Side-chain changes in a nanobody designed against a DUF6916 protein

The target was a DUF6916 domain-containing protein from Betaproteobacteria, with the sequence: MTVSAELFLPHIGTAFSVRRQADEAADPPITLRLDEVAIARTARADHRAFSLFFVGDAAFMLQQGTYFLRHAALPEQPMFLVPIAGPRDGYRYQACFNLA

The starting nanobody, numbered sequentially along its chain, was: QVQLVESGGGLVQAGGSLRLSCAASGSGGRLPLTGWYRQAPGKQRELVAAIWADGRLWYADSVKGRFTISRGNAKNTVYLQMNSLSVEDTAVYYCAALYEDDKNFSDTIRTKTYWGQGTQVTVSS

This is the structural model for those sequences.
């Protein structure tokens, strides 16, 4: 299933749960809030690159890596999260999609 | 700058109906996506319904067939008609509008979301 930025836009401001493995039982769930979607300007409308920006707890930082992000209204998707800012009001993470 | 004001909340008996309104004011830009969200005590905020500028609609499974989102053209107003309400619909309802900052000096289109202050909906049994 191909994902696009449009799939995520309505869910800005809502929480995703984070797992290290697809079948991992949630032991106190880590949640990230989707804060921003940035969409590349491109002539290729069917494969536009985009980024999701998440905000998490200020008390700890998720290490860079691949996680499974779950949301009740969306298909579960593995995402490579890169911490890009924090911890002032919470760590901020970026996941990039459709880079080619 | 955009300001959003929700209205129409209140107390209603189960099985009843309410109509929520979201009025936008301030700098009137294009609002490509407007949505209604809700948050019940102890729960996370969830998207209830959304309407795109091109008229496409989205609904959460929990409200399909009961809730209708629509847009009023002349007043920059978005409505949520809520029918067949149950106690599980009790929440603070927020409207939010997604604005795209489409300046022609960047490789990306940035998004900015404006939120209302919320309106309480309480459904009694």
């Amino acid at each position: 299933m191909t994902v696009s930025a449009e799939l995520f836009l309505p869910h800005i401001g809502t929480a995703f749960s984070v797992r290290r493995q697809a079948d991992e039982a949630a032991d106190p769930p880590i949640t990230l809030r989707l804060d921003e979607v940035a969409i590349a300007r491109t002539a290729r409308a069917d494969h536009r690159a985009f980024s999701l920006f998440f905000v998490g707890d200020a008390a700890f930082m998720l290490q860079q890596g691949t996680y499974f992000l779950r949301h009740a209204a969306l298909p579960e998707q593995p995402m490579f999260l890169v911490p890009i800012a924090g911890p002032r009001d919470g760590y901020r993470y970026q996941a990039c999609f459709n880079l080619a | 700058q955009v300001q959003l004001v929700e209205s129409g909340g209140g107390l209603v008996q189960a099985g009843g109906s309410l109509r929520l309104s979201c009025a936008a004011s301030g700098s009137g830009g294009r609002l490509p996506l407007t949505g209604w969200y809700r948050q019940a005590p102890g729960k996370q905020r969830e998207l209830v319904a959304a309407i795109w500028a091109d008229g496409r609609l989205w609904y959460a499974d929990s409200v399909k067939g009961r809730f209708t989102i629509s847009r009023g053209n002349a007043k920059n107003t978005v409505y949520l008609q809520m029918n067949s309400l149950s106690v599980e619909d009790t929440a603070v309802y927020y409207c939010a509008a997604l604005y795209e900052d489409d300046k022609n000096f960047s490789d990306t289109i940035r998004t900015k979301t404006y939120w209302g202050q919320g309106t309480q909906v309480t459904v009694s049994s």

All structures and all shifts in binding described here were predicted by computation, and none was confirmed by measurement.

With p.Ile109Asn in place, the binder was predicted to fall far short of the starting design, which remained the working design. In CDR3, Ile109 had paired its backbone with that of target Ile39 and rested against target Arg41. The variant could not be placed reliably on the target, but a polar amide was presumably a poor substitute for a branched hydrocarbon beside the arginine's aliphatic stem.

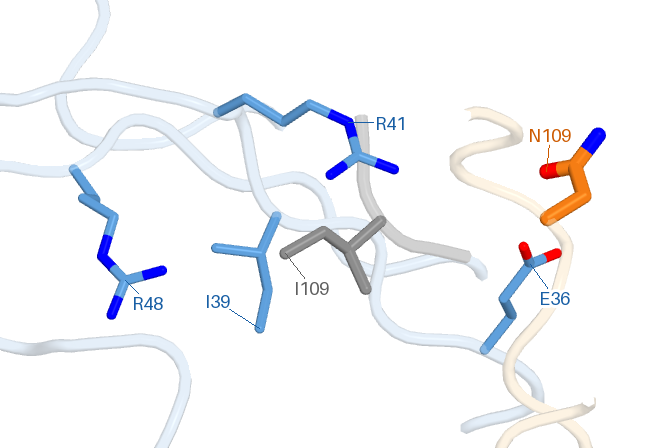
The p.Ile109Asn variant laid onto the earlier pose, with the old side chain gray, the new one orange, and target Glu36, Ile39, Arg41 and Arg48 blue. Only one of the repeated predictions is pictured each time, with dashes for its possible hydrogen bonds; the text goes by what most predictions agree on, which may be fewer bonds.

The computed verdict on p.Trp52His was a probable large loss of affinity. This CDR2 tryptophan had covered Glu6, Leu9 and Pro10 in a helical part of the target. No dependable pose emerged with histidine, whose smaller, more polar ring may have covered that patch too poorly.

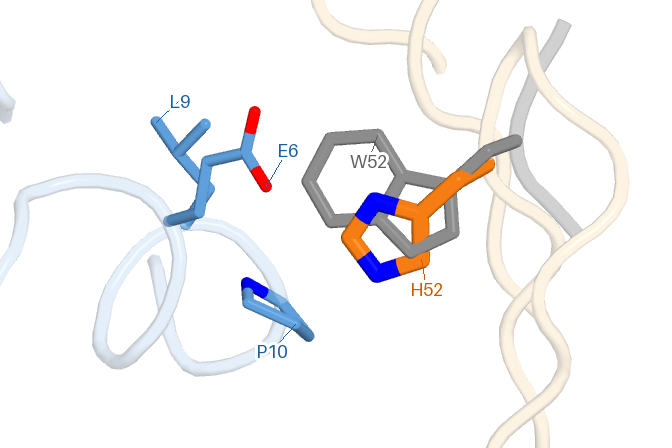
The p.Trp52His change beside target Glu6, Leu9 and Pro10.

Modelling suggested that p.Arg56Met/p.Lys103Tyr/p.Arg110Gly severely hindered recognition of the target. Binder Arg56 in CDR2 and Arg110 in CDR3 had formed salt bridges with target Glu6 and Glu36, respectively, whereas binder Lys103 had no lasting partner. Removing both arginines was a plausible cause, although the pose was uncertain and the three effects could not be separated.

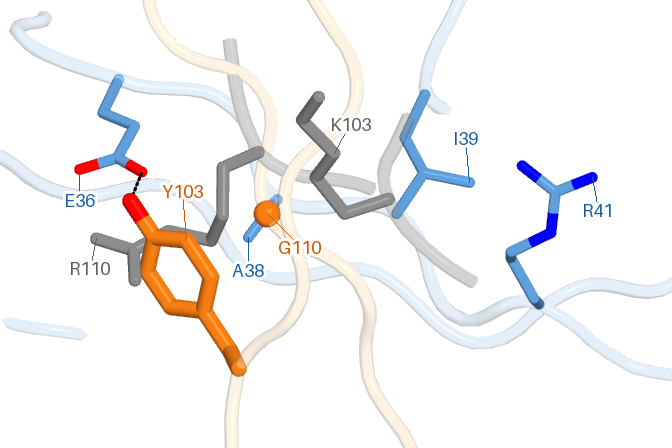
The p.Arg110Gly and p.Lys103Tyr changes with target Glu36, Ala38, Ile39 and Arg41.

Given p.Ser106Asp, the binder was expected to bind much as before, and the change was not kept. Both residues at this CDR3 position made a backbone hydrogen bond to target Arg41, which may explain why the side chain mattered little. New contacts from binder Thr108 to target Arg41 and from binder Arg110 to target Ala38 brought no evident benefit.

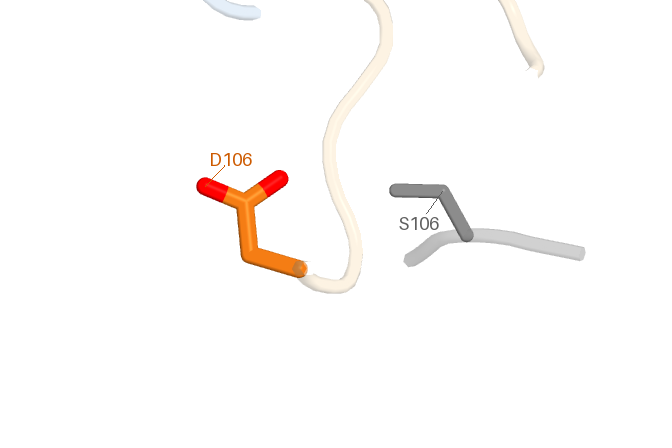
The p.Ser106Asp change, with the earlier binder laid onto the new pose.

Carrying p.Lys103Asn/p.Ile109Pro/p.Thr111Ser, the binder was predicted to underperform the working design by a wide margin. Binder Ile109 and Thr111 had hydrogen-bonded to the backbone of a target strand, at Ile39 and Val37. Proline lacks an amide hydrogen and could have disrupted this pairing, but without a trustworthy pose or separate tests, no single change could be blamed.

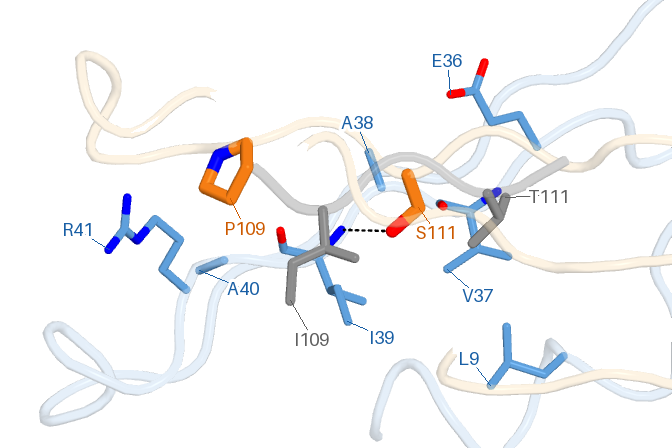
The p.Thr111Ser and p.Ile109Pro changes with target Leu9 and Glu36 through Arg41.

For p.Trp52Phe, the prediction was a steep drop in affinity. The variant had no convincing placement on the target. Phenylalanine is aromatic and nonpolar but smaller than tryptophan, suggesting that, in this background, the full indole was needed over target Glu6, Leu9 and Pro10.

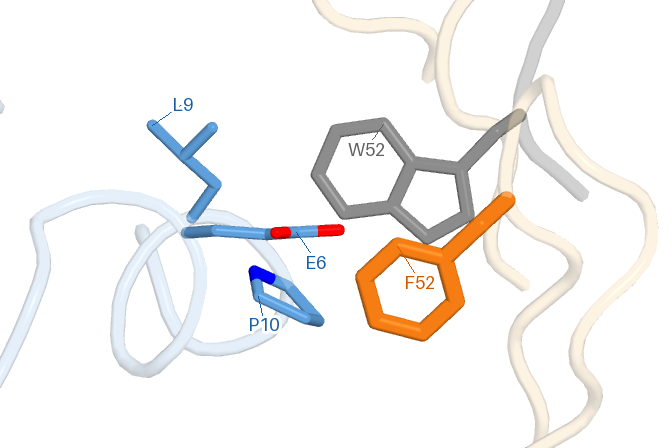
The p.Trp52Phe change beside target Glu6, Leu9 and Pro10.

The model indicated that p.Arg56Lys greatly impaired recognition. The positive charge that had paired with target Glu6 was conserved, yet the complex was no longer well defined. The salt bridge may have depended on arginine's longer reach and its flat guanidinium group, which can engage both oxygens of a carboxylate.

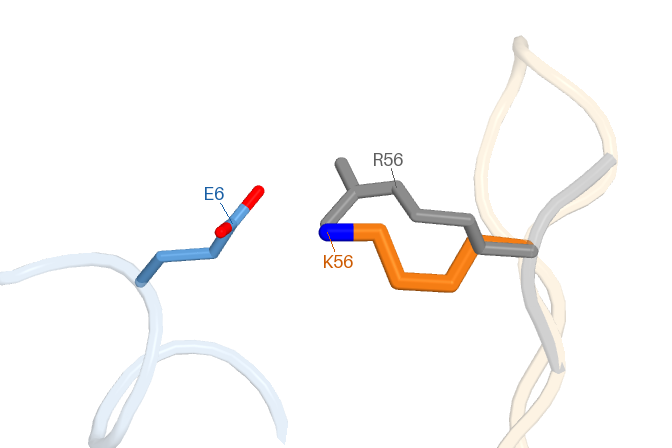
The p.Arg56Lys variant laid onto the earlier pose, near target Glu6.

A binder given p.Arg110Glu was expected to bind the target worse. The change put a negative charge where arginine had bridged to target Glu36. Repulsion between the two carboxylates was a reasonable inference, though no reliable pose was available to support it.

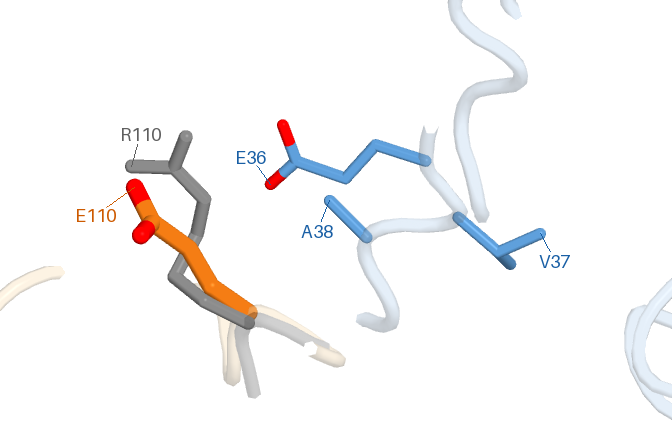
The p.Arg110Glu change with target Glu36, Val37 and Ala38.

With p.Trp52Lys/p.Asn104Gln/p.Ile109Leu, the modelled binder fell well below the working design, a large loss that left the starting sequence in place. Binder Asn104 had only grazed target Arg41, so the loss of Trp52 over the target helix and the reshaping of Ile109 were likelier causes. The pose was unresolved, as was the share of each change.

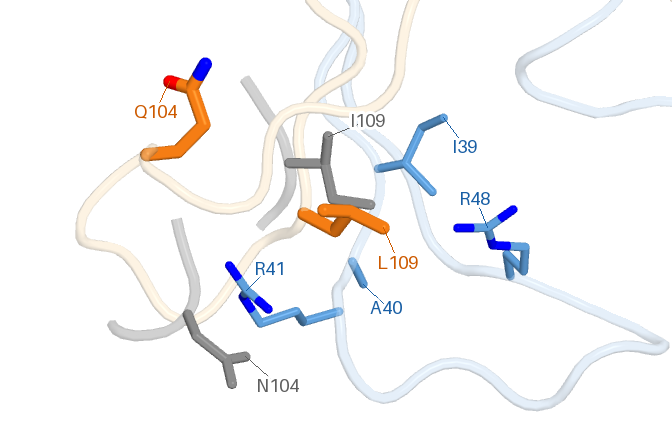
The p.Ile109Leu and p.Asn104Gln changes with target Ile39, Ala40, Arg41 and Arg48.

The computed reading of p.Lys103Asp was a probable gain in affinity, and this variant became the working design. The CDR3 lysine had made no persistent contact, whereas aspartate formed a salt bridge with target Arg41, already the partner of binder Asp102. Reversing the charge probably made the loop a better electrostatic match for that arginine.

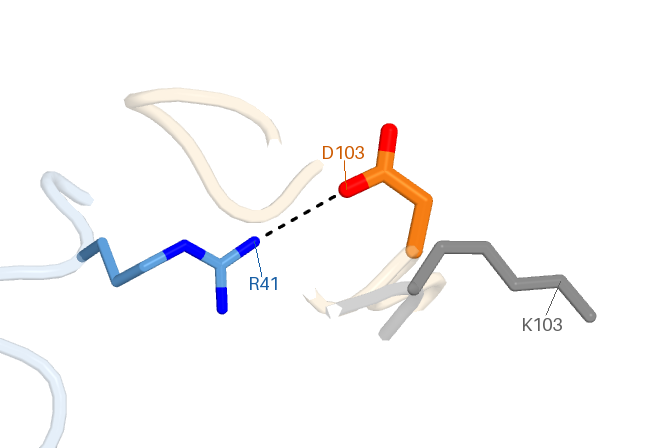
The p.Lys103Asp change beside target Arg41.

Calculations suggested that p.Ile109Met strongly hindered recognition. Methionine kept the backbone pairing with target Ile39 and lay against both Ile39 and Arg41. However, binder Asp102 and Asp103 lost their salt bridges to target Arg41, and binder Thr111 lost its backbone pairing with target Val37. A new backbone hydrogen bond from Asp103 to that arginine and contact between binder Thr108 and target Ala38 did not compensate. The long, unbranched side chain may have unsettled a loop that isoleucine held in shape.

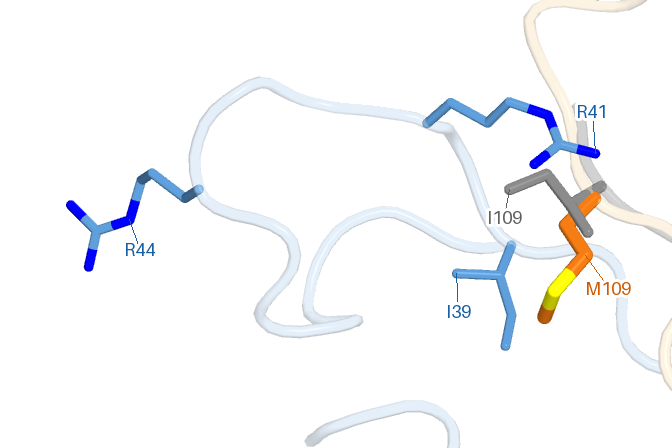
The p.Ile109Met change with target Ile39, Arg41 and Arg44.

On receiving p.Pro32Phe, the binder was predicted to bind better, and the change was carried forward alongside Asp103. The CDR1 proline had not consistently reached the target, but phenylalanine met target Leu9 and Ile39. Its ring probably buried nonpolar surface between the helix and the strand. Framework Leu47 of the binder also gained contact with target His11.

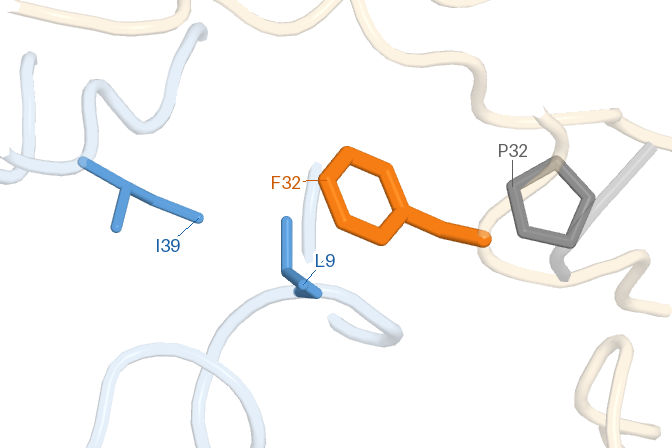
The p.Pro32Phe change with target Leu9 and Ile39.

With p.Asp107Gly in place, the binder appeared in the model to match the working design, which was retained. Glycine preserved this CDR3 position's main-chain hydrogen bond with target Arg41, an interaction that needs no side chain. The binder's Asp103 salt bridge and Ser106 hydrogen bond to that arginine disappeared, as did its Thr108 contact with target Ile39, and the contacts did not explain why this cost so little.

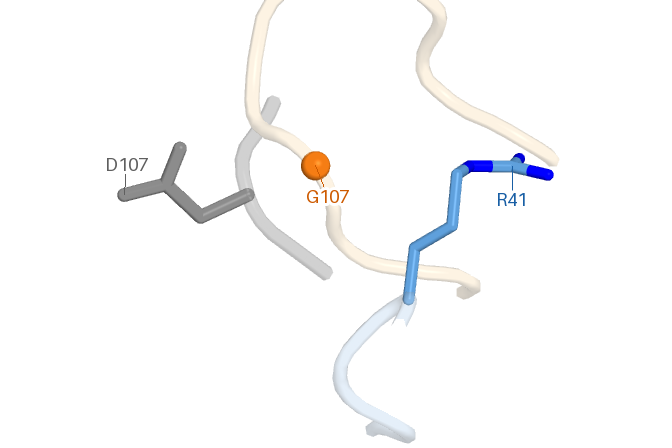
The p.Asp107Gly change beside target Arg41.

The prediction for p.Trp52Phe/p.Trp58Val/p.Asn104Pro was no real difference in affinity, and the variant was set aside. Binder Phe52 touched target Glu6 and Pro10 but not Leu9. Binder Val58 gave up tryptophan's contacts with target His11 and Ala73, and Pro104, like the asparagine before it, only skimmed target Arg41. Elsewhere, binder Tyr37 and Thr111 gained contact with target Pro10 and Ile12, respectively, while binder Asp103 exchanged its salt bridge for a backbone hydrogen bond. Phe52 had been very costly alone, so its effect depended on context. Binder Phe32, by then covering target Leu9, may have cushioned it, although this was not tested separately.

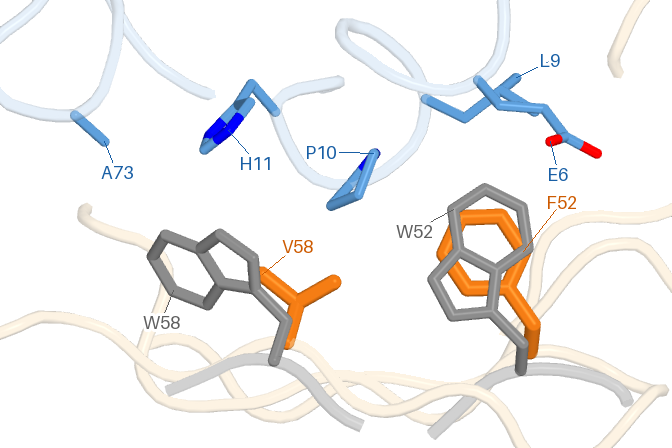
The p.Trp52Phe and p.Trp58Val changes with target Glu6, Leu9, Pro10, His11 and Ala73.

Modelling suggested that p.Leu98Ile/p.Asn104Pro/p.Thr108Asp enhanced recognition, and all three CDR3 changes entered the working design. Binder Ile98 kept leucine's contact with target Ile12 but not Leu9, position 108 shifted from target Ile39 to Ala38, and Pro104 stayed at the fringe of target Arg41. Binder Arg110 and Thr111 gained packing against target Ala38 and Ile12, respectively, while binder Phe32 lost target Ile39 and Asp103 again traded its salt bridge for a backbone hydrogen bond. A stiffer, more acidic loop may have seated better, but no one change could be credited.

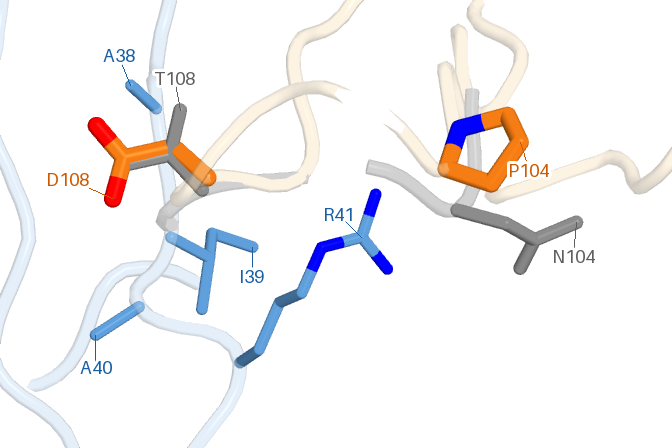
The p.Thr108Asp and p.Asn104Pro changes with target Ala38, Ile39, Ala40 and Arg41.

Given p.Trp58Val alone, the binder was expected to bind about as well as before, and tryptophan was retained. In CDR2, Trp58 had lain against target His11 and Ala73, whereas valine merely brushed target Pro10. That packing apparently contributed little, despite the size of the ring.

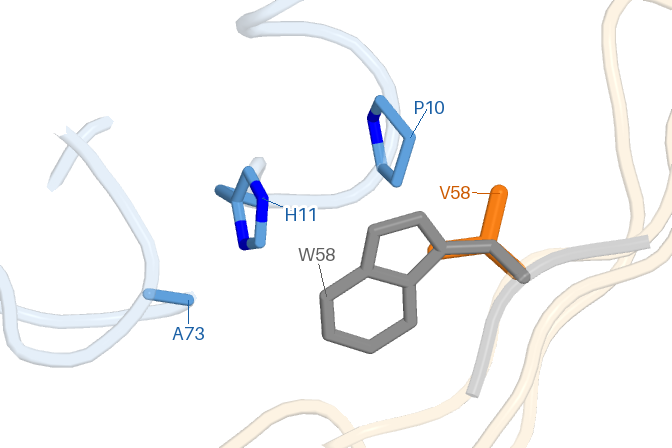
The p.Trp58Val change with target Pro10, His11 and Ala73.

The best design overall carried p.Pro32Phe/p.Leu98Ile/p.Lys103Asp/p.Asn104Pro/p.Thr108Asp and was predicted to bind far better than the starting nanobody, through a confidently modelled interface. Its sequence was: QVQLVESGGGLVQAGGSLRLSCAASGSGGRLFLTGWYRQAPGKQRELVAAIWADGRLWYADSVKGRFTISRGNAKNTVYLQMNSLSVEDTAVYYCAAIYEDDDPFSDDIRTKTYWGQGTQVTVSS

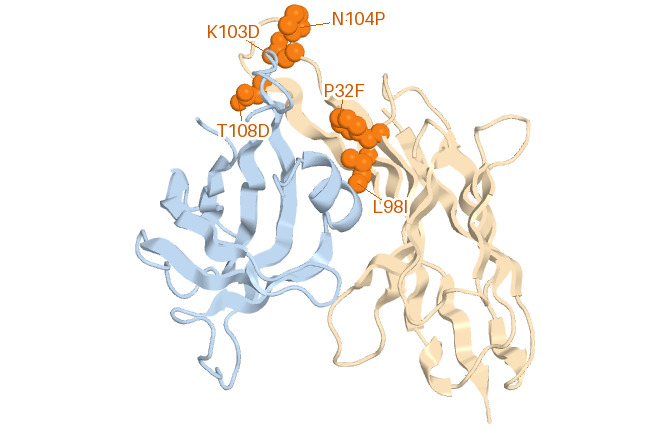
The final complex, with the target pale blue, the binder pale orange and the side chains that differ from the start as orange spheres.

Taken together, the predictions favored a binder that engaged both the target's helix and its strand. Over helical Leu9 and Pro10, they favored large nonpolar side chains, with binder Phe32 joining Leu33 and Trp52, and an arginine at binder position 56 to meet target Glu6. Along the strand, they favored CDR3 backbone pairing with target Val37 and Ile39, isoleucine at binder position 109, and Arg110 opposite target Glu36, even though it ended up near the like charge of target Arg92. Around target Arg41 they favored an acidic loop, with aspartate preferred to lysine at binder position 103, although that particular salt bridge did not persist.

The changes to avoid, on these predictions, were a polar or unbranched residue at binder position 109, lysine at 56, an acid at 110, and a smaller ring at 52, which was tolerated only once other positions had changed. Binder positions 58, 106 and 107 accepted the replacements tried, the last two probably because they met the target through the backbone.